# Fitting a minibinder to a helical face of ribonuclease VapC

A surface that mixes nonpolar and charged groups poses a chemical problem: a binder must cover the nonpolar part without stranding charges away from water or from a partner. The site considered here, on ribonuclease VapC from Comamonadaceae, is such a surface, with alanines, leucines and tyrosines lying among arginines and glutamates.

The target sequence is: MSVKYLLDTNTLIYAQKRQGQCLPRIAQHPSEGLVWSVVSLQELAFGMGKSAYPERMKAYLEALKHLYALLNFDGACAERAGQLRAQLALQGTPIGPYDLQIAATALVHGLTLVSRNTREFARVPGLLFEDWYE

The starting minibinder, 82 residues long, is: MSDEDAAEVFAAFARGKGMSEEEIERRREAFRKVIEKYELSDEEVGALLLAILFGDIEELEEAEKDEEAIREFLREAAEKFR

In silico complex, binder last:
């Protein structure tokens, strides 16, 4: 049984663009060990609407949907995100709303979050994270 | 992103799903032949990318020999992965 990873939006963008080591690291893992979030799907769909090559982006999204489990942002995630938001506000260290939702999802599911944004995610108590860009 | 860059992303996905390097190279070659022989729309390139990852390689290799056949193959692939 292997550790499961939640890929954040920018990690998926870096992989698509073949920037850094994200794509090689993704390729090293069996598909069952990697998941992504509807939060990232929303952001990538926005990027598709702005793309010069929307059908290639559509193909990328379809590949992701077929290969990796796509996690919903359900009630458990929402409750955990609210709790985390309050905690970070009391600390005076808020994070972006999409990052908050992705971090909450990782916490609810006991996943290691893959993100280059390590400075922000270091603020999140109990969150395991790795940077696959370097 | 170039056609070759996109193909490499999809080859990495194939590797992640356990496809052998020999099979990946076979699919790279099929992709190269189609894009070098025919001018493809963005939709057709997207369909081809999904076909090299999920499709029947023998059917693709046979279809690429004839323009009408490959365009029909790609239309069917696009519908399948909608």

At the start, binder helix 1 lies against a patch that includes target R18, L23, Y60 and L67, while binder helix 3 follows the target from Y53 to L67. All structures and changes in binding described here are computed predictions, with no measurement to confirm them. Each mutant is made from the best design so far, called the template, and is compared with it. Mutations always refer to binder residues.

## 1. What does L53->M do in helix 3?

The modelled interface deteriorates. Binder L53 only grazes target A63 and L67, whereas the longer methionine rests against L67. Elsewhere, binder M1 gains contact with target R56 and binder F81 with target H66, while binder V9 loses target R18. Ordering a flexible methionine may cost more than the added packing returns. Leucine stays.

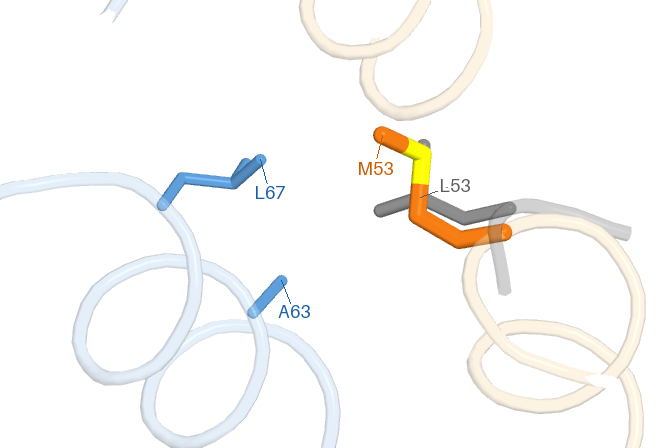
L53->M is shown beside target A63 and L67, with the old side chain gray, the new one orange and the target residues blue. These views use one predicted model apiece and draw its polar contacts as dashes; the discussion ignores those that don't recur across predictions.

## 2. How does K17->F fare in helix 1?

This mutation is computed to be unfavorable and is dropped. Binder K17 already lies against target L67, and phenylalanine does the same, so the contacts do not explain the result. Lysine, with a nonpolar stem and a charged tip, may be better suited to a position that meets both leucine and water.

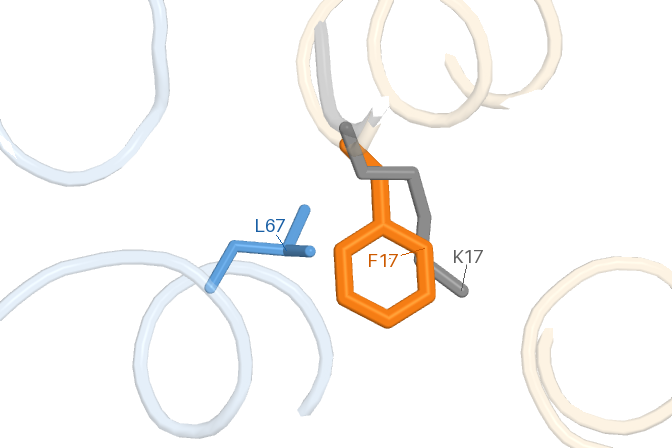
K17->F is shown next to target L67.

## 3. What follows from E8->P + A12->S?

The modelled interface deteriorates sharply. In the template, binder E8 meets target R18 and binder A12 meets target L23, but the mutant cannot be placed reliably on the target. Proline could disrupt helix 1, and serine brings a hydroxyl to a nonpolar contact. Their effects cannot be separated, and neither is kept.

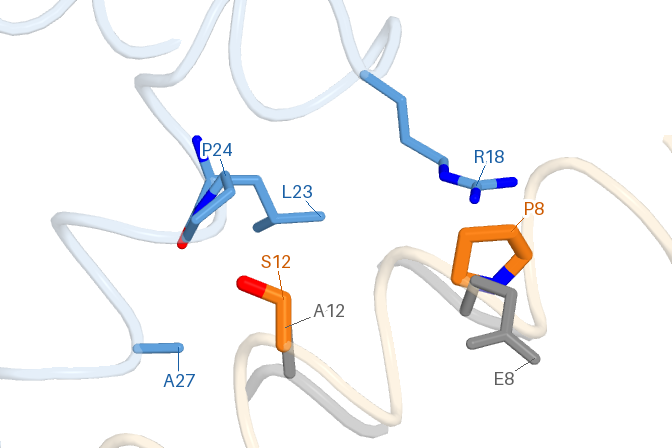
E8->P + A12->S is laid onto the template's pose, near target R18, L23, P24 and A27.

## 4. What happens with F10->L + A69->V?

The modelled interface improves, and this mutant becomes the template. Binder F10, in helix 1, sits against target A59, Y60 and A63, whereas leucine makes no lasting target contact. Neither residue at position 69, in helix 5, makes one either.

New packing appears between binder D5 and target R18, binder A12 and target A27, and binder D42 and target R56. Meanwhile, binder V9 loses target R18 and binder D42 loses target E55. The helices may settle differently, but neither mutation can be credited alone.

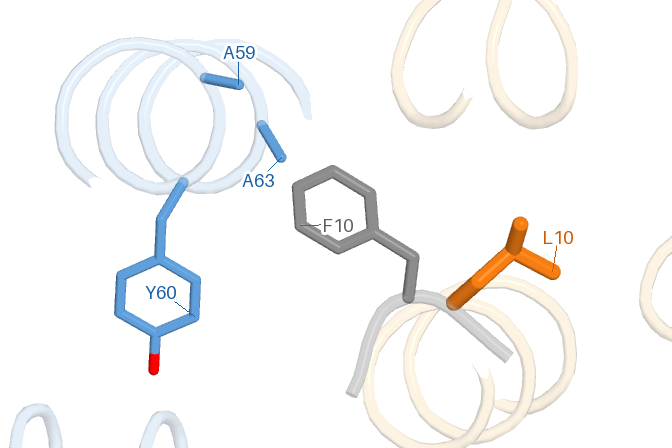
F10->L is shown with target A59, Y60 and A63.

## 5. How does the interface respond to E8->Q + V45->T?

The pair is computed to be strongly unfavorable and is discarded. Binder position 8 still meets target R18, and position 45, in helix 3, still meets target R56. Binder D42 gains hydrogen bonds to the target backbone, but binder V9 and A12 lose target L23 and A27, respectively. Removing a negative charge near arginine could be responsible, as could replacing a valine methyl with a hydroxyl.

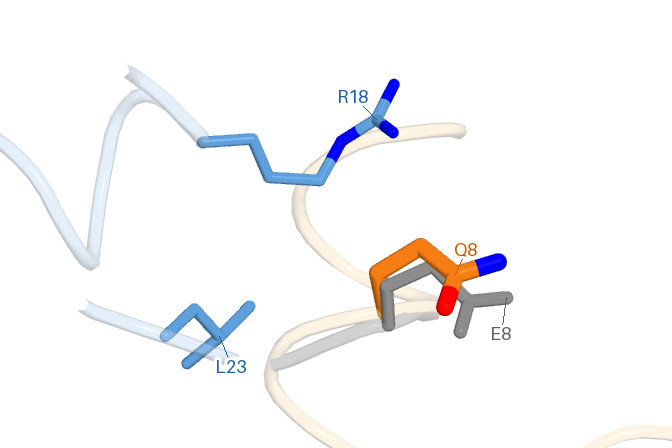
E8->Q is shown near target R18 and L23.

## 6. What is the effect of F54->K?

The modelled interface deteriorates greatly. The ring of binder F54, in helix 3, spans target A63, H66 and L67, while lysine retains only H66. Binder L53 picks up target A63, apparently without making up the loss. A narrow, charged side chain is probably a poor cover for this largely nonpolar patch, and the template keeps phenylalanine.

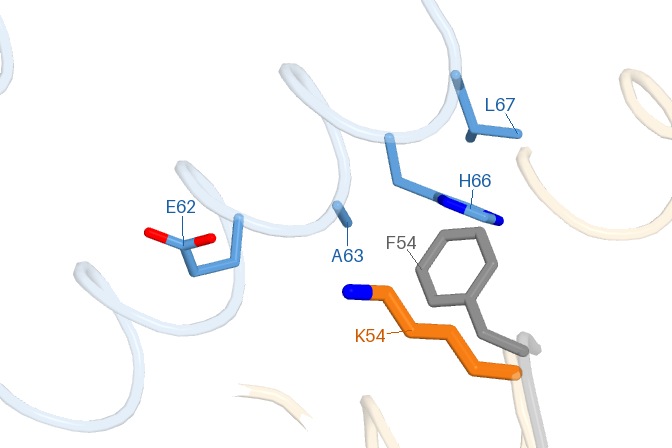
F54->K is shown with target E62, A63, H66 and L67.

## 7. Does V9->A change the fit of helix 1?

It is computed to be highly unfavorable. Binder V9 nestles against target L23 and Y60, whereas alanine just brushes L23. Although binder M1 now reaches target Y60, trimming the valine likely leaves a gap between nonpolar surfaces. Valine is retained.

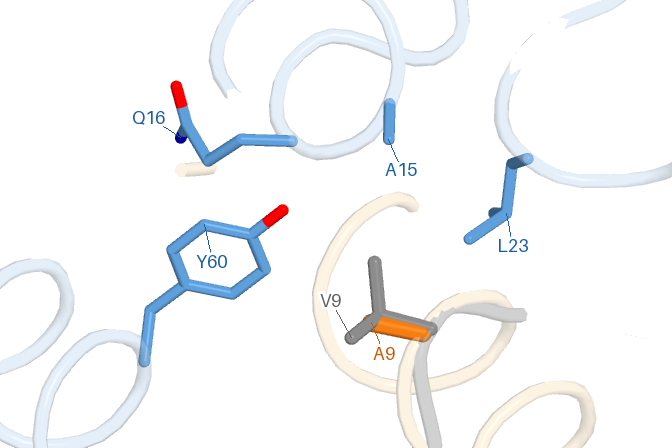
V9->A is shown among target A15, Q16, L23 and Y60.

## 8. What comes of F54->K + F81->Y?

The modelled interface deteriorates severely, so the template stands. Binder F54 normally covers target A63, H66 and L67, and binder F81, in helix 5, also leans on target H66. No dependable bound arrangement emerges for the mutant. The lysine is already very damaging alone in mutant 6, which leaves the effect of the added tyrosine hydroxyl uncertain.

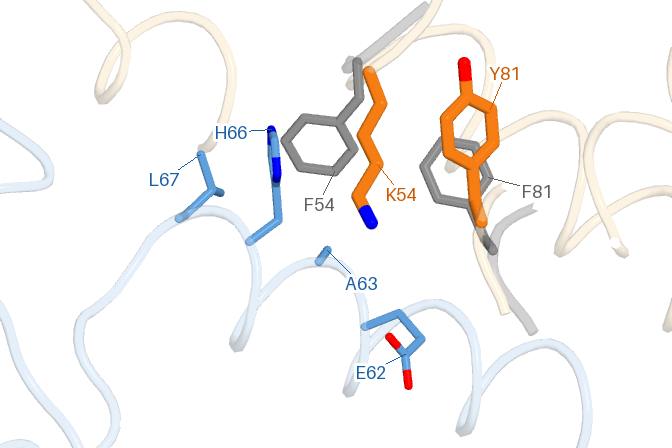
F54->K + F81->Y is shown with target E62, A63, H66 and L67.

## 9. What does D5->N do in helix 1?

Exchanging the acid for an amide is computed to be very unfavorable. Binder D5 forms a salt bridge with target R18. Asparagine still touches that arginine and adds a hydrogen bond to the backbone of target Q16, but it cannot pair charges. Because the side chains are so close in size, the lost charge is the likely cause. Aspartate stays.

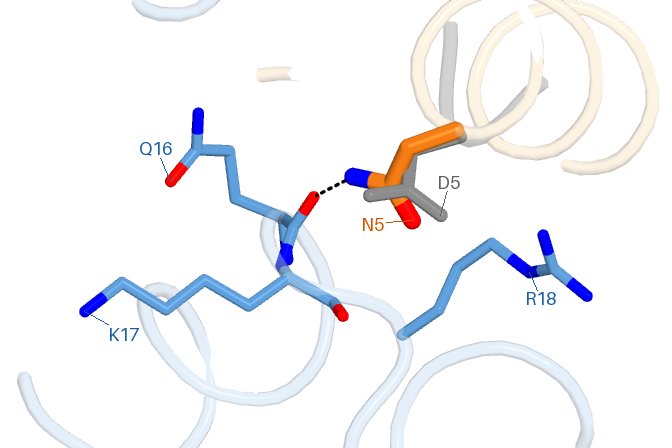
D5->N is shown beside target Q16, K17 and R18.

## 10. How does the isomer swap L50->I turn out?

The modelled interface deteriorates steeply, and the mutation is set aside. Binder L50, in helix 3, lies across target A59, E62 and A63, while isoleucine keeps the alanines and loses E62. Isoleucine branches nearer the backbone, which may compromise both its reach and its fit within the helix.

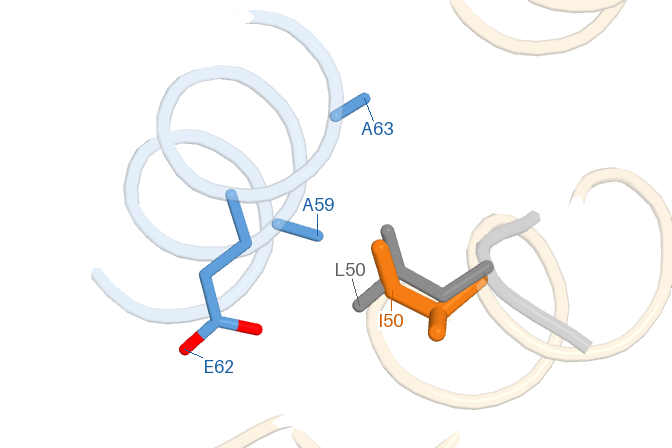
L50->I is shown against target A59, E62 and A63.

## 11. What about L50->M?

Methionine is computed to be strongly unfavorable too. It meets target A59, E62 and A63 just as leucine does, so the contacts alone offer no explanation. Together with mutant 10, this suggests that the shape of leucine matters beyond its nonpolar character. Binder L50 remains.

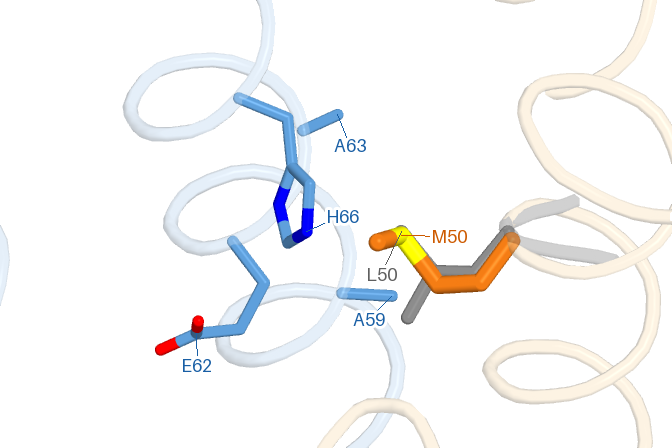
L50->M is shown with target A59, E62, A63 and H66.

## 12. What does L49->F do in helix 3?

The mutation is computed to be favorable and enters the template. Binder L49 only skims target A63, and phenylalanine is in similarly light contact with target A59 and A63. Binder D42 regains its packing and hydrogen bond with target E55 while losing its packing against target R56, and binder A12 leaves target A27.

The larger ring may help indirectly by adjusting how helix 3 sits. The restored hydrogen bond is not a sufficient explanation, since it also appears in mutants 5, 6 and 9.

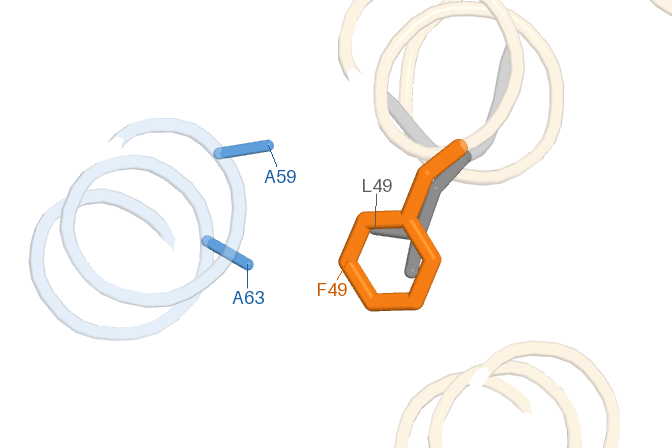
L49->F is shown near target A59 and A63.

## 13. How does F54->V compare with the template?

The modelled interface deteriorates. Valine holds on to target H66 but lacks the ring's contacts with target A63 and L67, and binder F81 also loses target H66. Since valine is nonpolar yet gives up the same partners as lysine, this position seems to need breadth as well as hydrophobicity. Phenylalanine is kept.

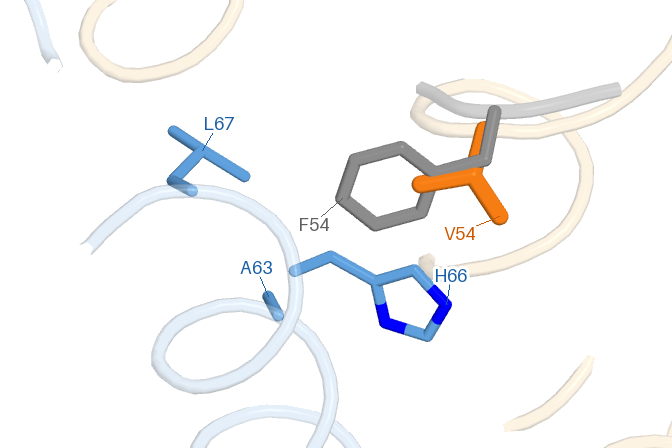
F54->V is shown with target A63, H66 and L67.

## 14. What results from G46->D + L53->Q?

Together they are computed to be highly unfavorable, and neither is adopted. In the template, binder G46 lightly touches target E55 and A59, and binder L53 grazes target A63. The mutant's placement is too uncertain to give contacts. Aspartate might crowd the interface or repel target E55, and glutamine adds polarity beside an alanine, but the blame cannot be divided.

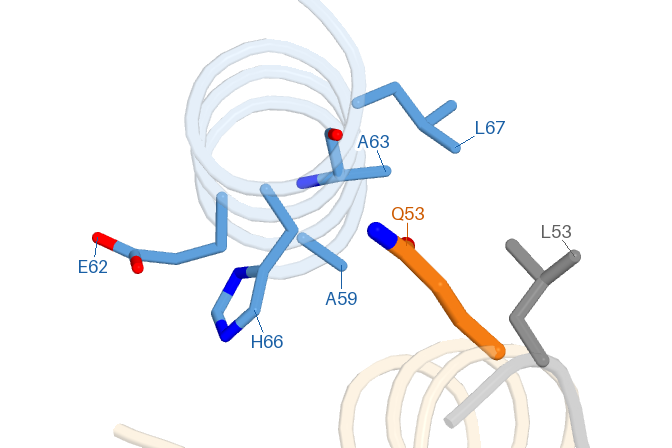
L53->Q is laid onto the template's pose, near target A59, E62, A63, H66 and L67.

## 15. What does S2->T do near the amino terminus?

The modelled interface is essentially unchanged in quality, and the template keeps serine. Either small hydroxyl side chain in this binder loop makes only glancing contact with target R56. Binder A12 gains target A27 while binder F81 loses target H66, with no clear net effect.

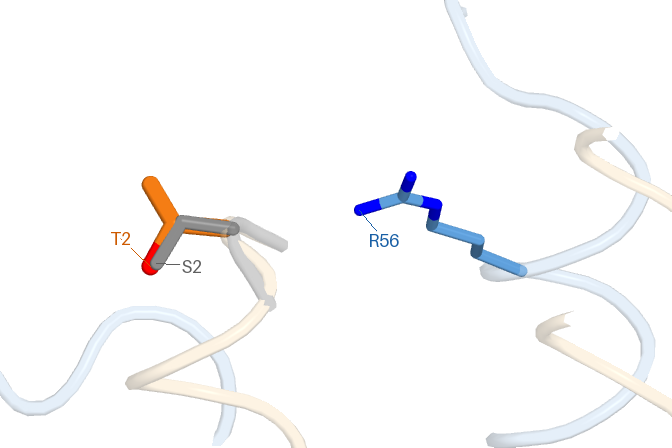
S2->T is shown beside target R56.

## 16. How does D42->T + F49->L fare?

The modelled interface deteriorates drastically, and both mutations are dropped. In the template, binder D42 rests against target Y53 and E55, hydrogen bonds to the E55 backbone and forms a salt bridge with target R56. Binder F49 skims target A59 and A63. The mutant has no trustworthy docked position. Losing the aspartate's charge plausibly matters, but this mutant also undoes the gain of mutant 12, so the cost of threonine alone is unknown.

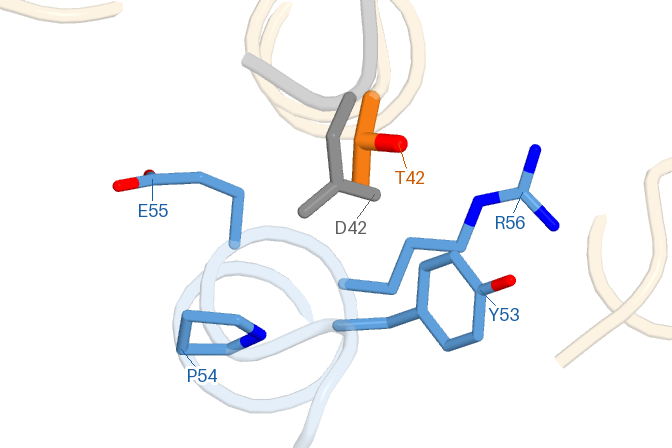
D42->T is shown with target Y53, P54, E55 and R56.

## 17. What happens to helix 1 with D5->T + V9->F?

This combination is computed to be very unfavorable and is not kept. Phenylalanine adds target A15 to the valine's partners, target Q16, L23 and Y60. Threonine touches target R18 but gives up the salt bridge. That loss echoes mutant 9 and could account for the result, although crowding by the ring cannot be excluded.

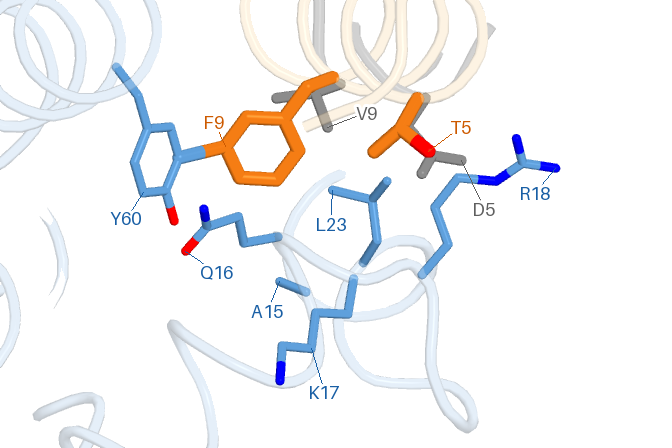
D5->T + V9->F is shown among target A15, Q16, K17, R18, L23 and Y60.

## 18. What is the effect of V9->I + S20->P?

The pair is computed to be roughly neutral, so the template stays as it is. Isoleucine meets target Q16, L23 and Y60 as valine does, and binder position 20, in a loop, has no persistent target contact before or after. Position 9 appears to accept a slightly larger branched side chain, unless the two mutations offset each other.

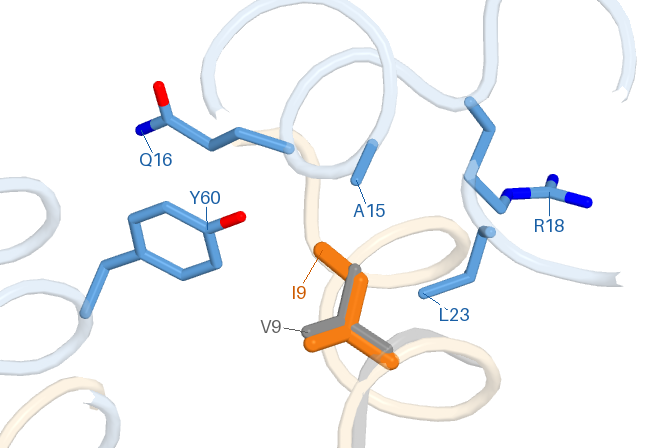
V9->I is shown among target A15, Q16, R18, L23 and Y60.

## 19. What follows from E4->M + K17->E?

The modelled interface deteriorates sharply, and the mutant is discarded. Binder position 4 just brushes target R18 with either side chain. The new binder E17 keeps target L67 and hydrogen bonds to target S31, while the backbone of binder G16 loses a hydrogen bond to that serine. This exchange, or the altered charges along helix 1, could be responsible, but neither mutation is tested alone.

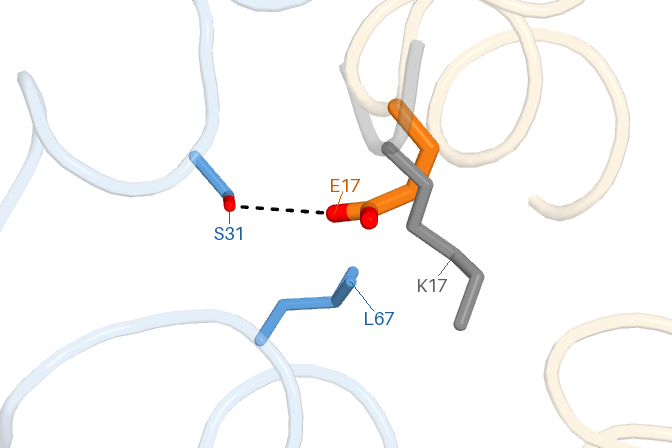
K17->E is shown with target S31 and L67.

## Which design comes out best?

The best design is mutant 12, which carries F10->L + L49->F + A69->V. Its modelled interface improves greatly on the starting one and is predicted with confidence, although none of the three new side chains makes firm contact with the target.

Its sequence is: MSDEDAAEVLAAFARGKGMSEEEIERRREAFRKVIEKYELSDEEVGALFLAILFGDIEELEEAEKDEEVIREFLREAAEKFR

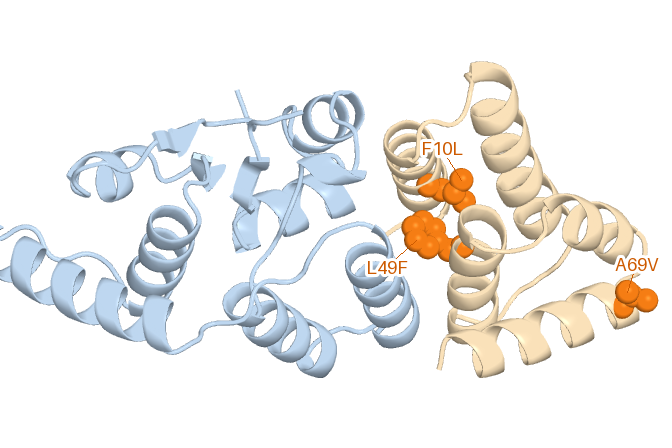
The whole final complex is shown with the target pale blue, the binder pale orange and the side chains that differ from the start as orange spheres.

## What does this target want from a binder?

The predictions favor acidic side chains opposite the target's arginines. The clearest case is binder D5 with target R18, where even a similarly sized amide is a poor substitute. Binder D3 and D42 pair with target R56, though D3 is untested and D42 is changed only alongside another position.

On the nonpolar surface, they favor closely matched shapes: valine, or probably isoleucine, at binder position 9 against target L23 and Y60; leucine at 50 across target A59, E62 and A63; and phenylalanine at 54 over target A63, H66 and L67. Binder F13 also covers this surface but is never varied. Next to these contacts, the models prefer phenylalanine at binder position 49, the pairing of L10 with V69, and the original K17 and L53.

The predictions argue against neutralizing binder D5, shrinking V9 or F54, putting a charge at 54, or treating other nonpolar residues as equivalents of L50. More tentatively, they disfavor proline within helix 1 and added polarity along the contact face of helix 3. Extra contacts alone are a poor guide here: predicted binding is best where the existing charge pairs and close nonpolar fit are preserved together.